An arginine on one of the target's helices marked the site, with two glutamates, a histidine and exposed backbone nearby. The target was a DUF4276 family protein from a Verrucomicrobiota bacterium, and the binder was a 67-residue helical minibinder. All structures and binding effects here came from computation, not measurement.

Target sequence: MSLFVECKPDETLAFALGVPRNDIEHANDIGRVCKQLSKRENTIGMVDEDPGSAKPPYFNSFKEQSREHGIRVLLDSQKNNRMIVLSPRLEEWLVQTTKSAGLRMTEHGFNGENGSRLHAEINHRLGSLQRLVEGLLAAQSPRLLRLKLLLTKR

Starting binder: SKLSFEELEKLFDRAAKEGKAREAKRALQRMLARYPKEDSEGEAAYKRVLAKMSEFAKKYNEREAAQ

A model of the two together, with the target as the first chain:
Amino acid sequence: MSLFVECKPDETLAFALGVPRNDIEHANDIGRVCKQLSKRENTIGMVDEDPGSAKPPYFNSFKEQSREHGIRVLLDSQKNNRMIVLSPRLEEWLVQTTKSAGLRMTEHGFNGENGSRLHAEINHRLGSLQRLVEGLLAAQSPRLLRLKLLLTKR
Amino acid sequence: SKLSFEELEKLFDRAAKEGKAREAKRALQRMLARYPKEDSEGEAAYKRVLAKMSEFAKKYNEREAAQ
């Protein structure tokens, strides 16, 4: 079963959560994630919500099934495709998840906890991201465990 | 000021035995802050603490749910 993600940090997150690397496809942006899913059935994508951004046409085929822990789960019932949406975007979701677990991203080698600079920094510190995810799993973060369940069990 | 991974493991073990969740998480956080890998022995200690934290957190969550 393939998981389509937007960029390297998403791939690192999914891998650290237990998704086999061979199942992770790097699609670069939401338009390409949607294109891949529109041609497939029983497939999963993971994207940022990015409020205010235009969505590709196929995104309109999904209906929201749940919203919890900053994660939207969308279903295209005709193809049985799912879209996992991190709200509002990956870096902010990670900051919120880390704080709620009683940990701090600045204590894991990141220079800050806000803004688009953190997203760029994460791209250059994928090893630190993996260690952070390992720590969040060890701390039994409910937010991270929800994402793990969604990505590793259909 | 920089404790070894083994010293951090001892701090974790004491905090966990005493039920001090914040201190146990801090010990784990101090090990997580080391980047890149410090050495292979340190990495082994780090992985042991990850496993111990998982056990500790499960027990802590079970107590919270029982209340």

At the start, the binder's second helix lay across target Ala101, Leu103, Glu107, His108 and Arg131, while its third ran from target Arg131 to Gln140. Each mutant was built on the best design so far, the incumbent, and compared with it.

The first mutant combined Asp13→Asn, in helix 1 and off the interface, with Tyr35→Thr, in the loop after helix 2, where the tyrosine had rested on target Ser128. With the starting design as baseline, the pair raised predicted affinity and was kept. The backbone of Thr35 hydrogen-bonded to target Arg131, and binder Arg26 and Arg30 met target Arg104 and Glu107, respectively, although binder Leu32 lost its packing. Asn13 made no lasting contact, so the loop change seemed the likelier cause, but it was not tested alone.

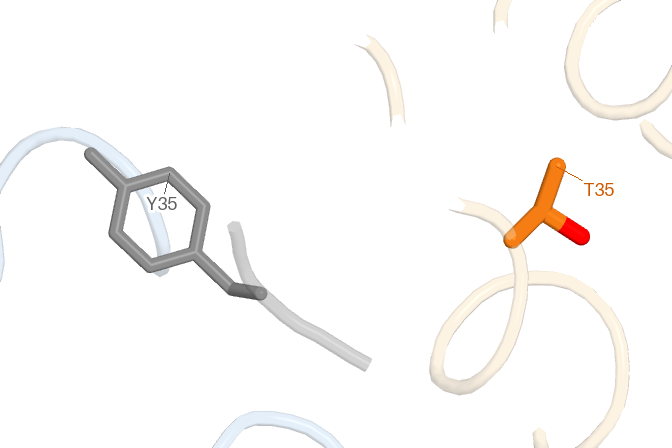
Tyr35→Thr, with the old binder laid onto the new pose, the old side chain gray and the new one orange; target residues, elsewhere blue, were too distant to draw. In every panel, a dashed line is a polar contact in that particular model; a bond that most other predictions lack is treated as absent in the text.

Next came Gln29→Ser and Lys58→Gln. In helix 2, Gln29 had packed against target Leu103 and Glu107 and hydrogen-bonded to the Arg104 backbone; in helix 3, Lys58 had grazed target Gln140. The computed verdict for binding was impairment. No reliable pose emerged, leaving only the inference that serine was too short to replace glutamine's contacts.

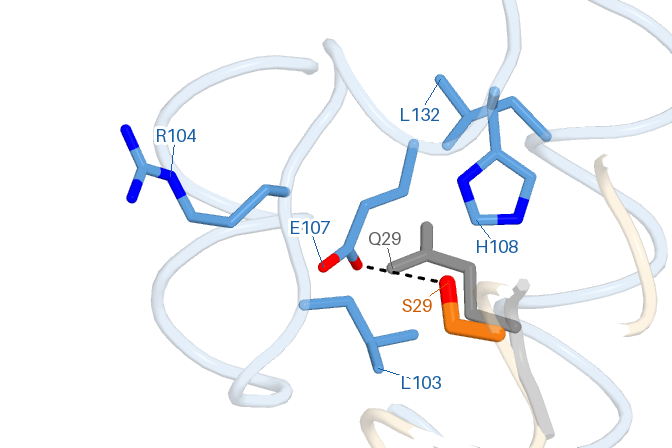
Gln29→Ser, with target Leu103, Arg104, Glu107, His108 and Leu132.

Lys58→Gln was then tried with Lys25→Ile and Ser54→Lys. Lys25, in helix 2, had hydrogen-bonded to the backbone of target Ala101, and Ser54, in helix 3, had held target Ala138 through packing and a backbone-to-backbone hydrogen bond. When these changes were introduced, modelled binding improved greatly, and all were carried forward. Ile25 settled against target Leu103 and Ala139, Gln58 lay against target Gln140, and Lys54 kept the serine's contacts. Isoleucine plausibly suited that nonpolar patch, though its share of the gain could not be separated.

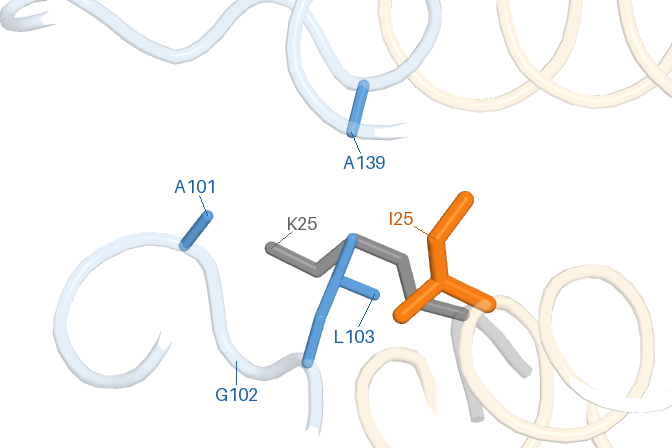
Lys25→Ile, with target Ala101, Gly102, Leu103 and Ala139.

Lys54→Ser restored the original residue beside target Ala138, while Tyr60→Arg replaced a helix 3 residue with no persistent target contact. Carrying both, the binder was predicted to bind better and became the incumbent. Arg60 hydrogen-bonded to the backbone of target Ala139, binder Asn61 bonded to target Gln140, and binder Lys37 regained a salt bridge with target Glu134 that the previous step had cost. These polar links may have outweighed the looser contact at Ser54.

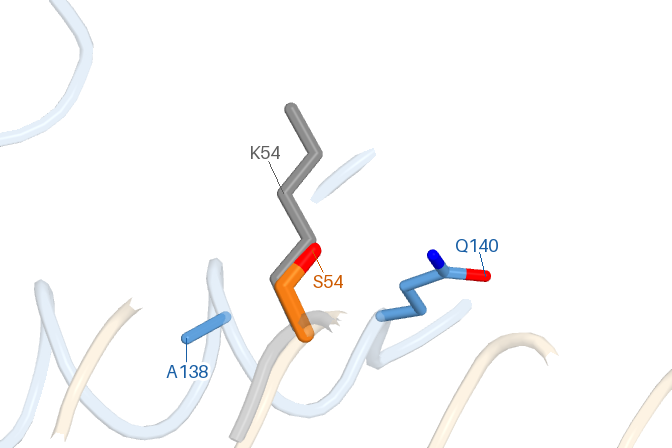
Lys54→Ser, with target Ala138 and Gln140.

The next mutant carried Pro36→Gln, Tyr46→Arg and Leu50→Arg. Loop residue Pro36 had brushed target Arg131. In helix 3, Tyr46 had leaned on that arginine and hydrogen-bonded to target Glu134, against which Leu50 also packed. Predicted verdict: strongly destabilizing for binding. The complex could not be placed with confidence. Extra positive charge near Arg131 and loss of the tyrosine's dual role were both plausible causes.

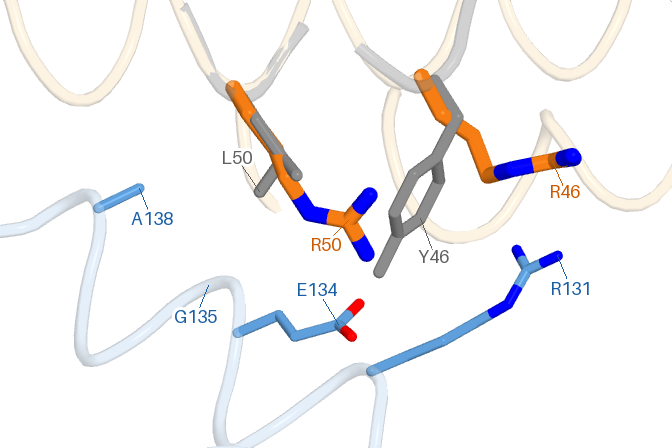
Leu50→Arg and Tyr46→Arg, overlaid on the earlier pose, with target Arg131, Glu134, Gly135 and Ala138.

Gln29→Trp, Thr35→Gln and Leu50→His altered residues that had touched, respectively, the target's Leu103–Glu107 stretch, Arg131 and Glu134. Relative to the incumbent, they sharply lowered predicted affinity. Trp29 kept the bond to the target's Arg104 backbone and reached as far as Thr98, Leu132 and Leu136, but the binder shifted, and Gln35 and His50 scarcely met their partners. The bulky indole may have gained its contacts at the expense of the overall fit.

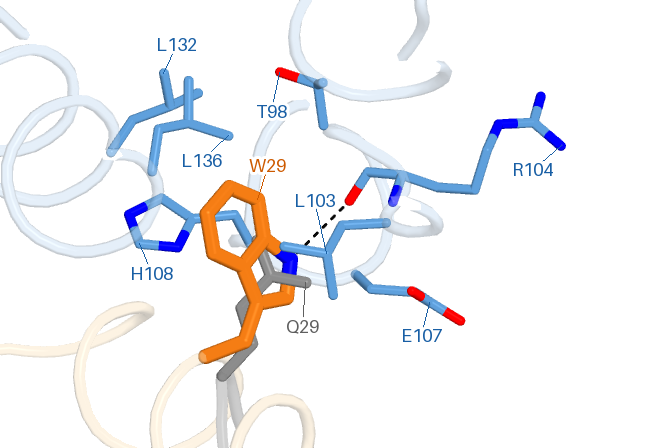
Gln29→Trp, with target Thr98, Leu103, Arg104, Glu107, His108, Leu132 and Leu136.

Arg22→Glu was combined with Gln29→Arg and Tyr46→Arg. Arg22, in helix 2, had hydrogen-bonded to the target backbone at Lys99, as Gln29 had at Arg104, while Tyr46 had spanned target Arg131 and Glu134. The modelled verdict was severe impairment of binding. Without a trustworthy pose, contacts could not explain it, although every change had replaced a hydrogen-bonding side chain.

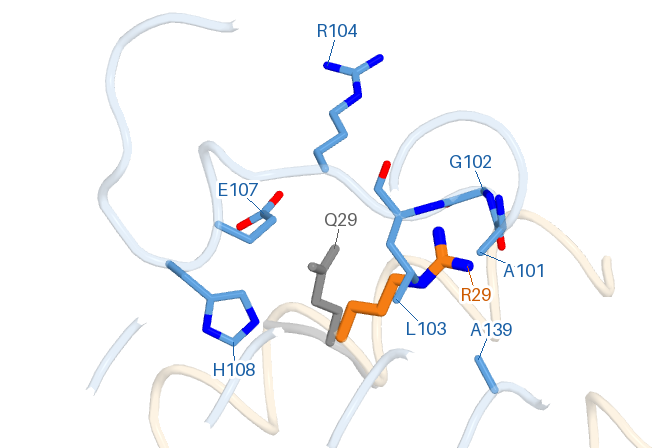
Gln29→Arg, overlaid on the earlier pose, with target residues including Leu103, Arg104, Glu107 and His108.

Ala33→Gly and Asn61→Arg followed. The backbone of Ala33, late in helix 2, had hydrogen-bonded to target Arg131, and Asn61, in helix 3, to target Gln140. When the pair was introduced, predicted binding was greatly weakened, and the binder's placement became uncertain. Glycine may have loosened the helix, or arginine may have been too long for the asparagine's bond.

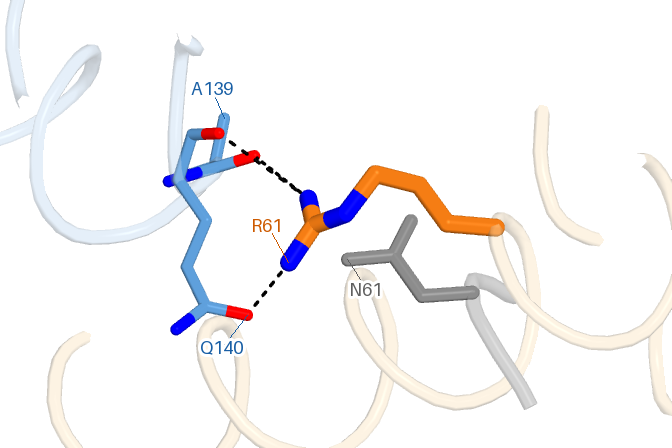
Asn61→Arg, with target Ala139 and Gln140.

Glu6→Pro and Phe12→Ala both fell in helix 1, where neither old residue had steadily touched the target. Carrying them, the binder was expected to bind better than the incumbent, which it replaced. The new residues also stayed off the interface. Binder Ser54 gained a hydrogen bond to the backbone of target Ala138, while binder Ile25 lost its packing and Lys37 its salt bridge. These contacts did not account for the gain; an adjustment within the helical bundle was one possibility.

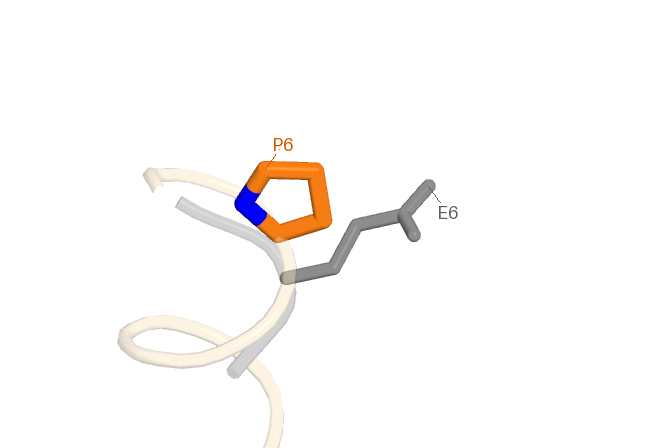
Glu6→Pro, with no target residue near enough to draw.

Leu32→Trp and Ala57→Phe enlarged a residue on each interface helix. Leu32 had bonded through its backbone to target Arg131, and Ala57 had sat against target Ala139 and Gln140. Against the new baseline, computed affinity fell steeply. Both rings packed against those same partners, but the pose moved, and binder Arg26 lost its hold on target Gly102 and Arg104. The added bulk probably disturbed a close fit.

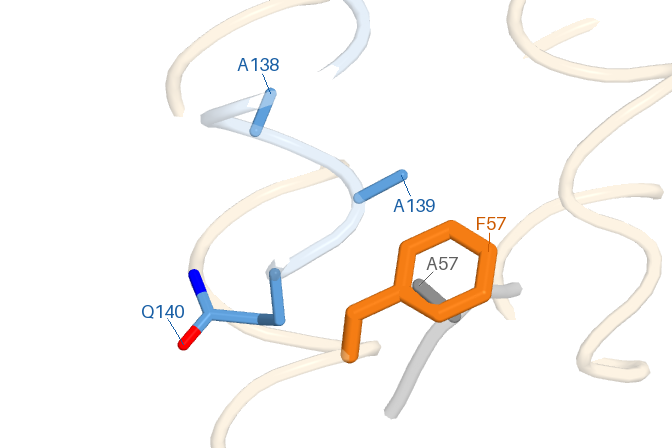
Ala57→Phe, with target Ala138, Ala139 and Gln140.

Leu32→Gln came with Ser54→Asn, replacing residues hydrogen-bonded to target Arg131 and Ala138, respectively. The predicted verdict was a large impairment, and no dependable pose was found. Because Leu32 had bonded through its backbone, its side chain may have mattered for local shape, which neither glutamine nor tryptophan reproduced. Asn54 could equally have contributed.

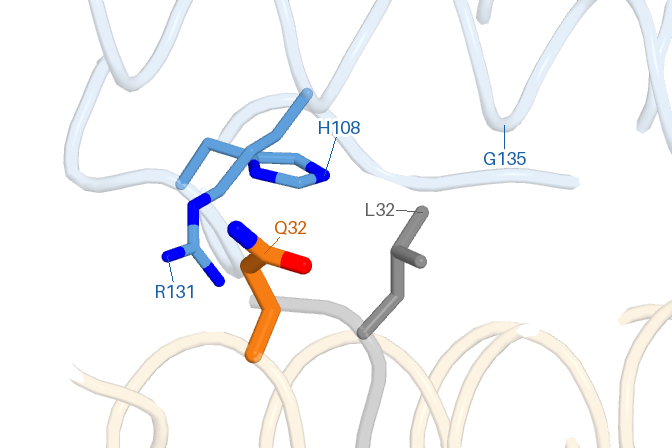
Leu32→Gln, overlaid on the earlier pose, with target His108, Arg131 and Gly135.

Pro36→Glu was paired with Tyr46→Arg. The proline by now had no stable target contact, whereas the tyrosine still engaged target Arg131 and Glu134. With these introduced, modelled binding was much weaker. Both new side chains lay against Arg131, but Arg46 brought like charges together and lacked the bond to Glu134. This suggested a shared reason for the large losses in all the mutants containing Tyr46→Arg.

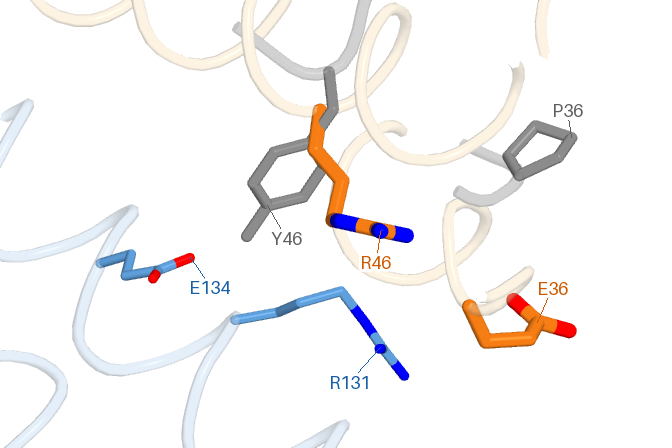
Tyr46→Arg and Pro36→Glu, with target Arg131 and Glu134.

Arg22→Tyr, Arg30→Asp and Lys37→Ser each removed a positive charge. Arg22 had skimmed target Lys99, Ala101 and Gly102; Arg30, in helix 2, had rested on target Glu107; and loop residue Lys37 had lain against target Arg131. This binder was predicted to bind far worse than the incumbent. Ser37 hydrogen-bonded to Arg131 and Tyr22 remained peripheral, but Asp30 put a negative charge beside Glu107, making repulsion a likely contributor.

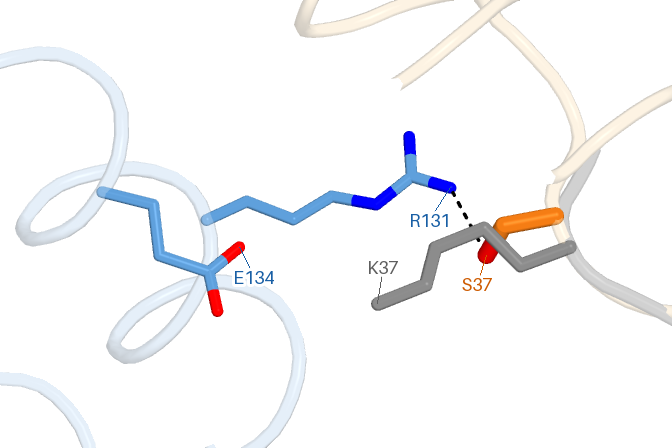
Lys37→Ser, with target Arg131 and Glu134.

Another mutant held Thr35→Gln and Gln58→Thr. The Thr35 backbone had hydrogen-bonded to target Arg131, and Gln58 to target Gln140. Computed verdict: strongly destabilizing for binding. The pose was too uncertain to read. The shorter threonine might have failed to reach Gln140, and Gln35 might have reshaped the loop.

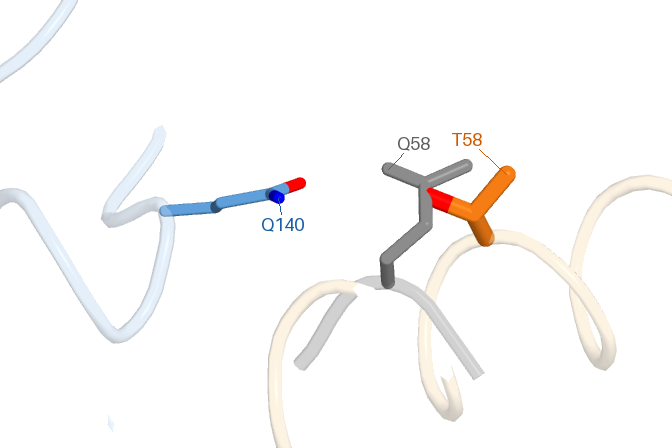
Gln58→Thr, overlaid on the earlier pose, with target Gln140.

Gln29→Ser returned alongside Pro36→Glu. Gln29 had still contacted target Leu103, Arg104 and Glu107, while Pro36 had no regular partner. Compared with the incumbent, the pair lowered predicted affinity. Ser29 kept Leu103 and hydrogen-bonded to target His108, but gave up Glu107 and the Arg104 backbone; Glu36 stayed clear of the target. Together with the earlier serine mutant, this suggested that glutamine's reach mattered.

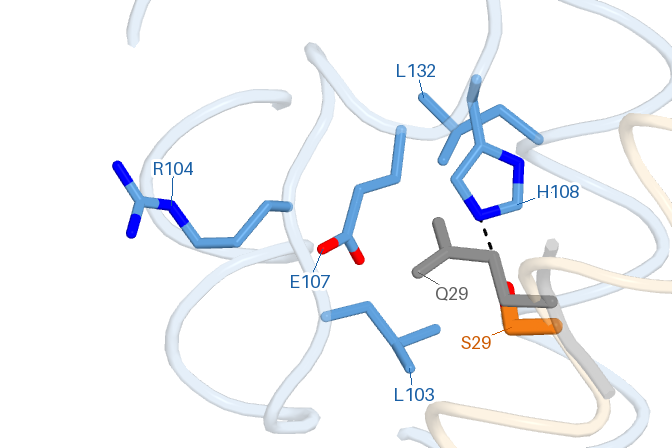
Gln29→Ser, with target Leu103, Arg104, Glu107, His108 and Leu132.

Gln29→Asp replaced the same glutamine, together with Arg34→Ile at the end of helix 2, where the arginine had lightly touched target Arg131. The modelled verdict was heavy impairment. Like serine, Asp29 bonded to target His108 instead of the Arg104 backbone, and Ile34 made no lasting contact. A short, negatively charged side chain probably sat poorly near target Glu107.

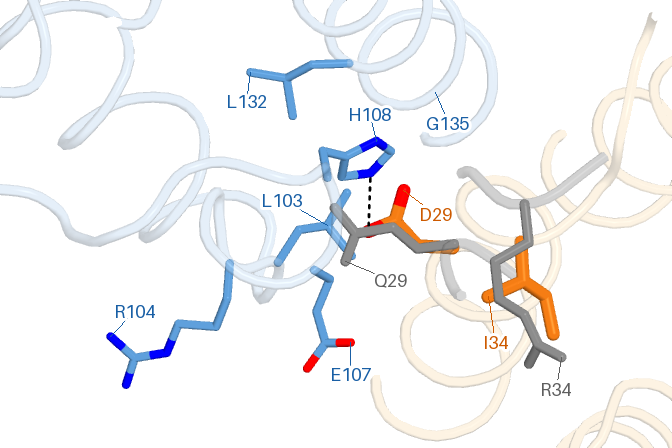
Gln29→Asp and Arg34→Ile, with target Leu103, Arg104, Glu107, His108, Leu132 and Gly135.

Thr35→Trp and Asn61→Leu replaced residues hydrogen-bonded to target Arg131 and Gln140, respectively. When they were introduced, predicted binding was greatly weakened. Trp35 only grazed Arg131, Leu61 touched Gln140 with a side chain unable to hydrogen-bond, and binder Gln29 lost its bond to the target backbone. Nonpolar contact apparently did not compensate for those polar links.

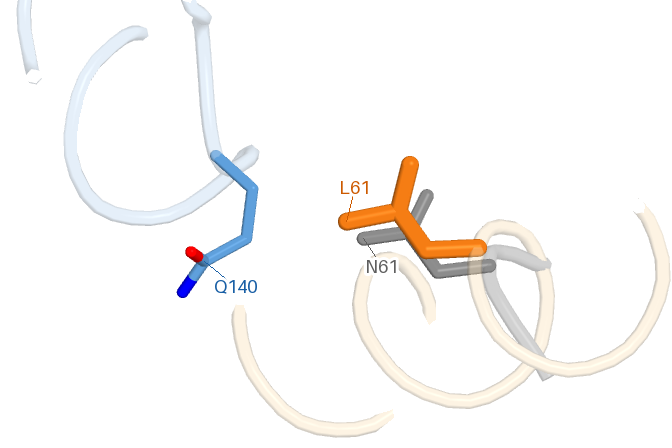
Asn61→Leu, with target Gln140.

The best design overall was the incumbent established by Glu6→Pro and Phe12→Ala, which also carried Asp13→Asn, Lys25→Ile, Tyr35→Thr, Lys58→Gln and Tyr60→Arg. It was predicted to bind far better than the start, with a confidently modelled interface.

Final binder: SKLSFPELEKLANRAAKEGKAREAIRALQRMLARTPKEDSEGEAAYKRVLAKMSEFAQKRNEREAAQ

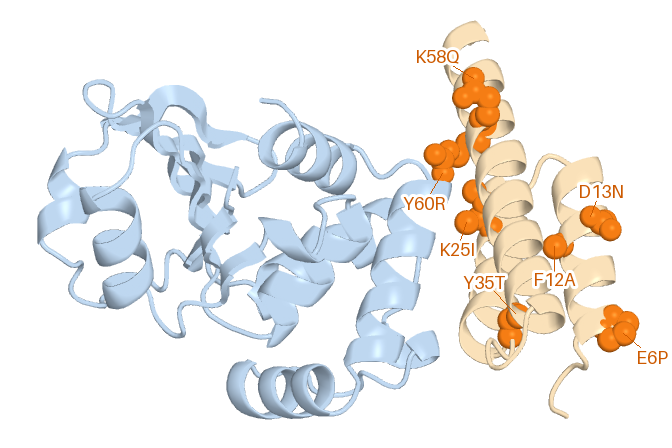
The final complex, with the target pale blue, the binder pale orange and side chains differing from the start as orange spheres.

For this target, the predictions favored a close fit with hydrogen bonds to exposed backbone, although changes always came in groups and individual preferences remained inferences. On binder helix 2, that meant Arg26 bonding to target Gly102, a neutral, medium-length Gln29 reaching the target's Arg104 backbone, and a positive Arg30 beside target Glu107. Target Arg131 was best met by the binder backbone at Leu32 and Thr35 and by the aromatic Tyr46, which shared target Glu134 with Leu50. Along binder helix 3, nonpolar Met53 and small Ser54 and Ala57 suited target Gly135, Ala138 and Ala139, while polar Gln58, Arg60 and Asn61 bonded to target Ala139 and Gln140. The predictions disfavored mutants that put like charges beside target Arg131 or Glu107, added bulk at binder positions 29, 32, 35 or 57, shortened Gln29, or gave up the hydrogen bonds to target Gln140.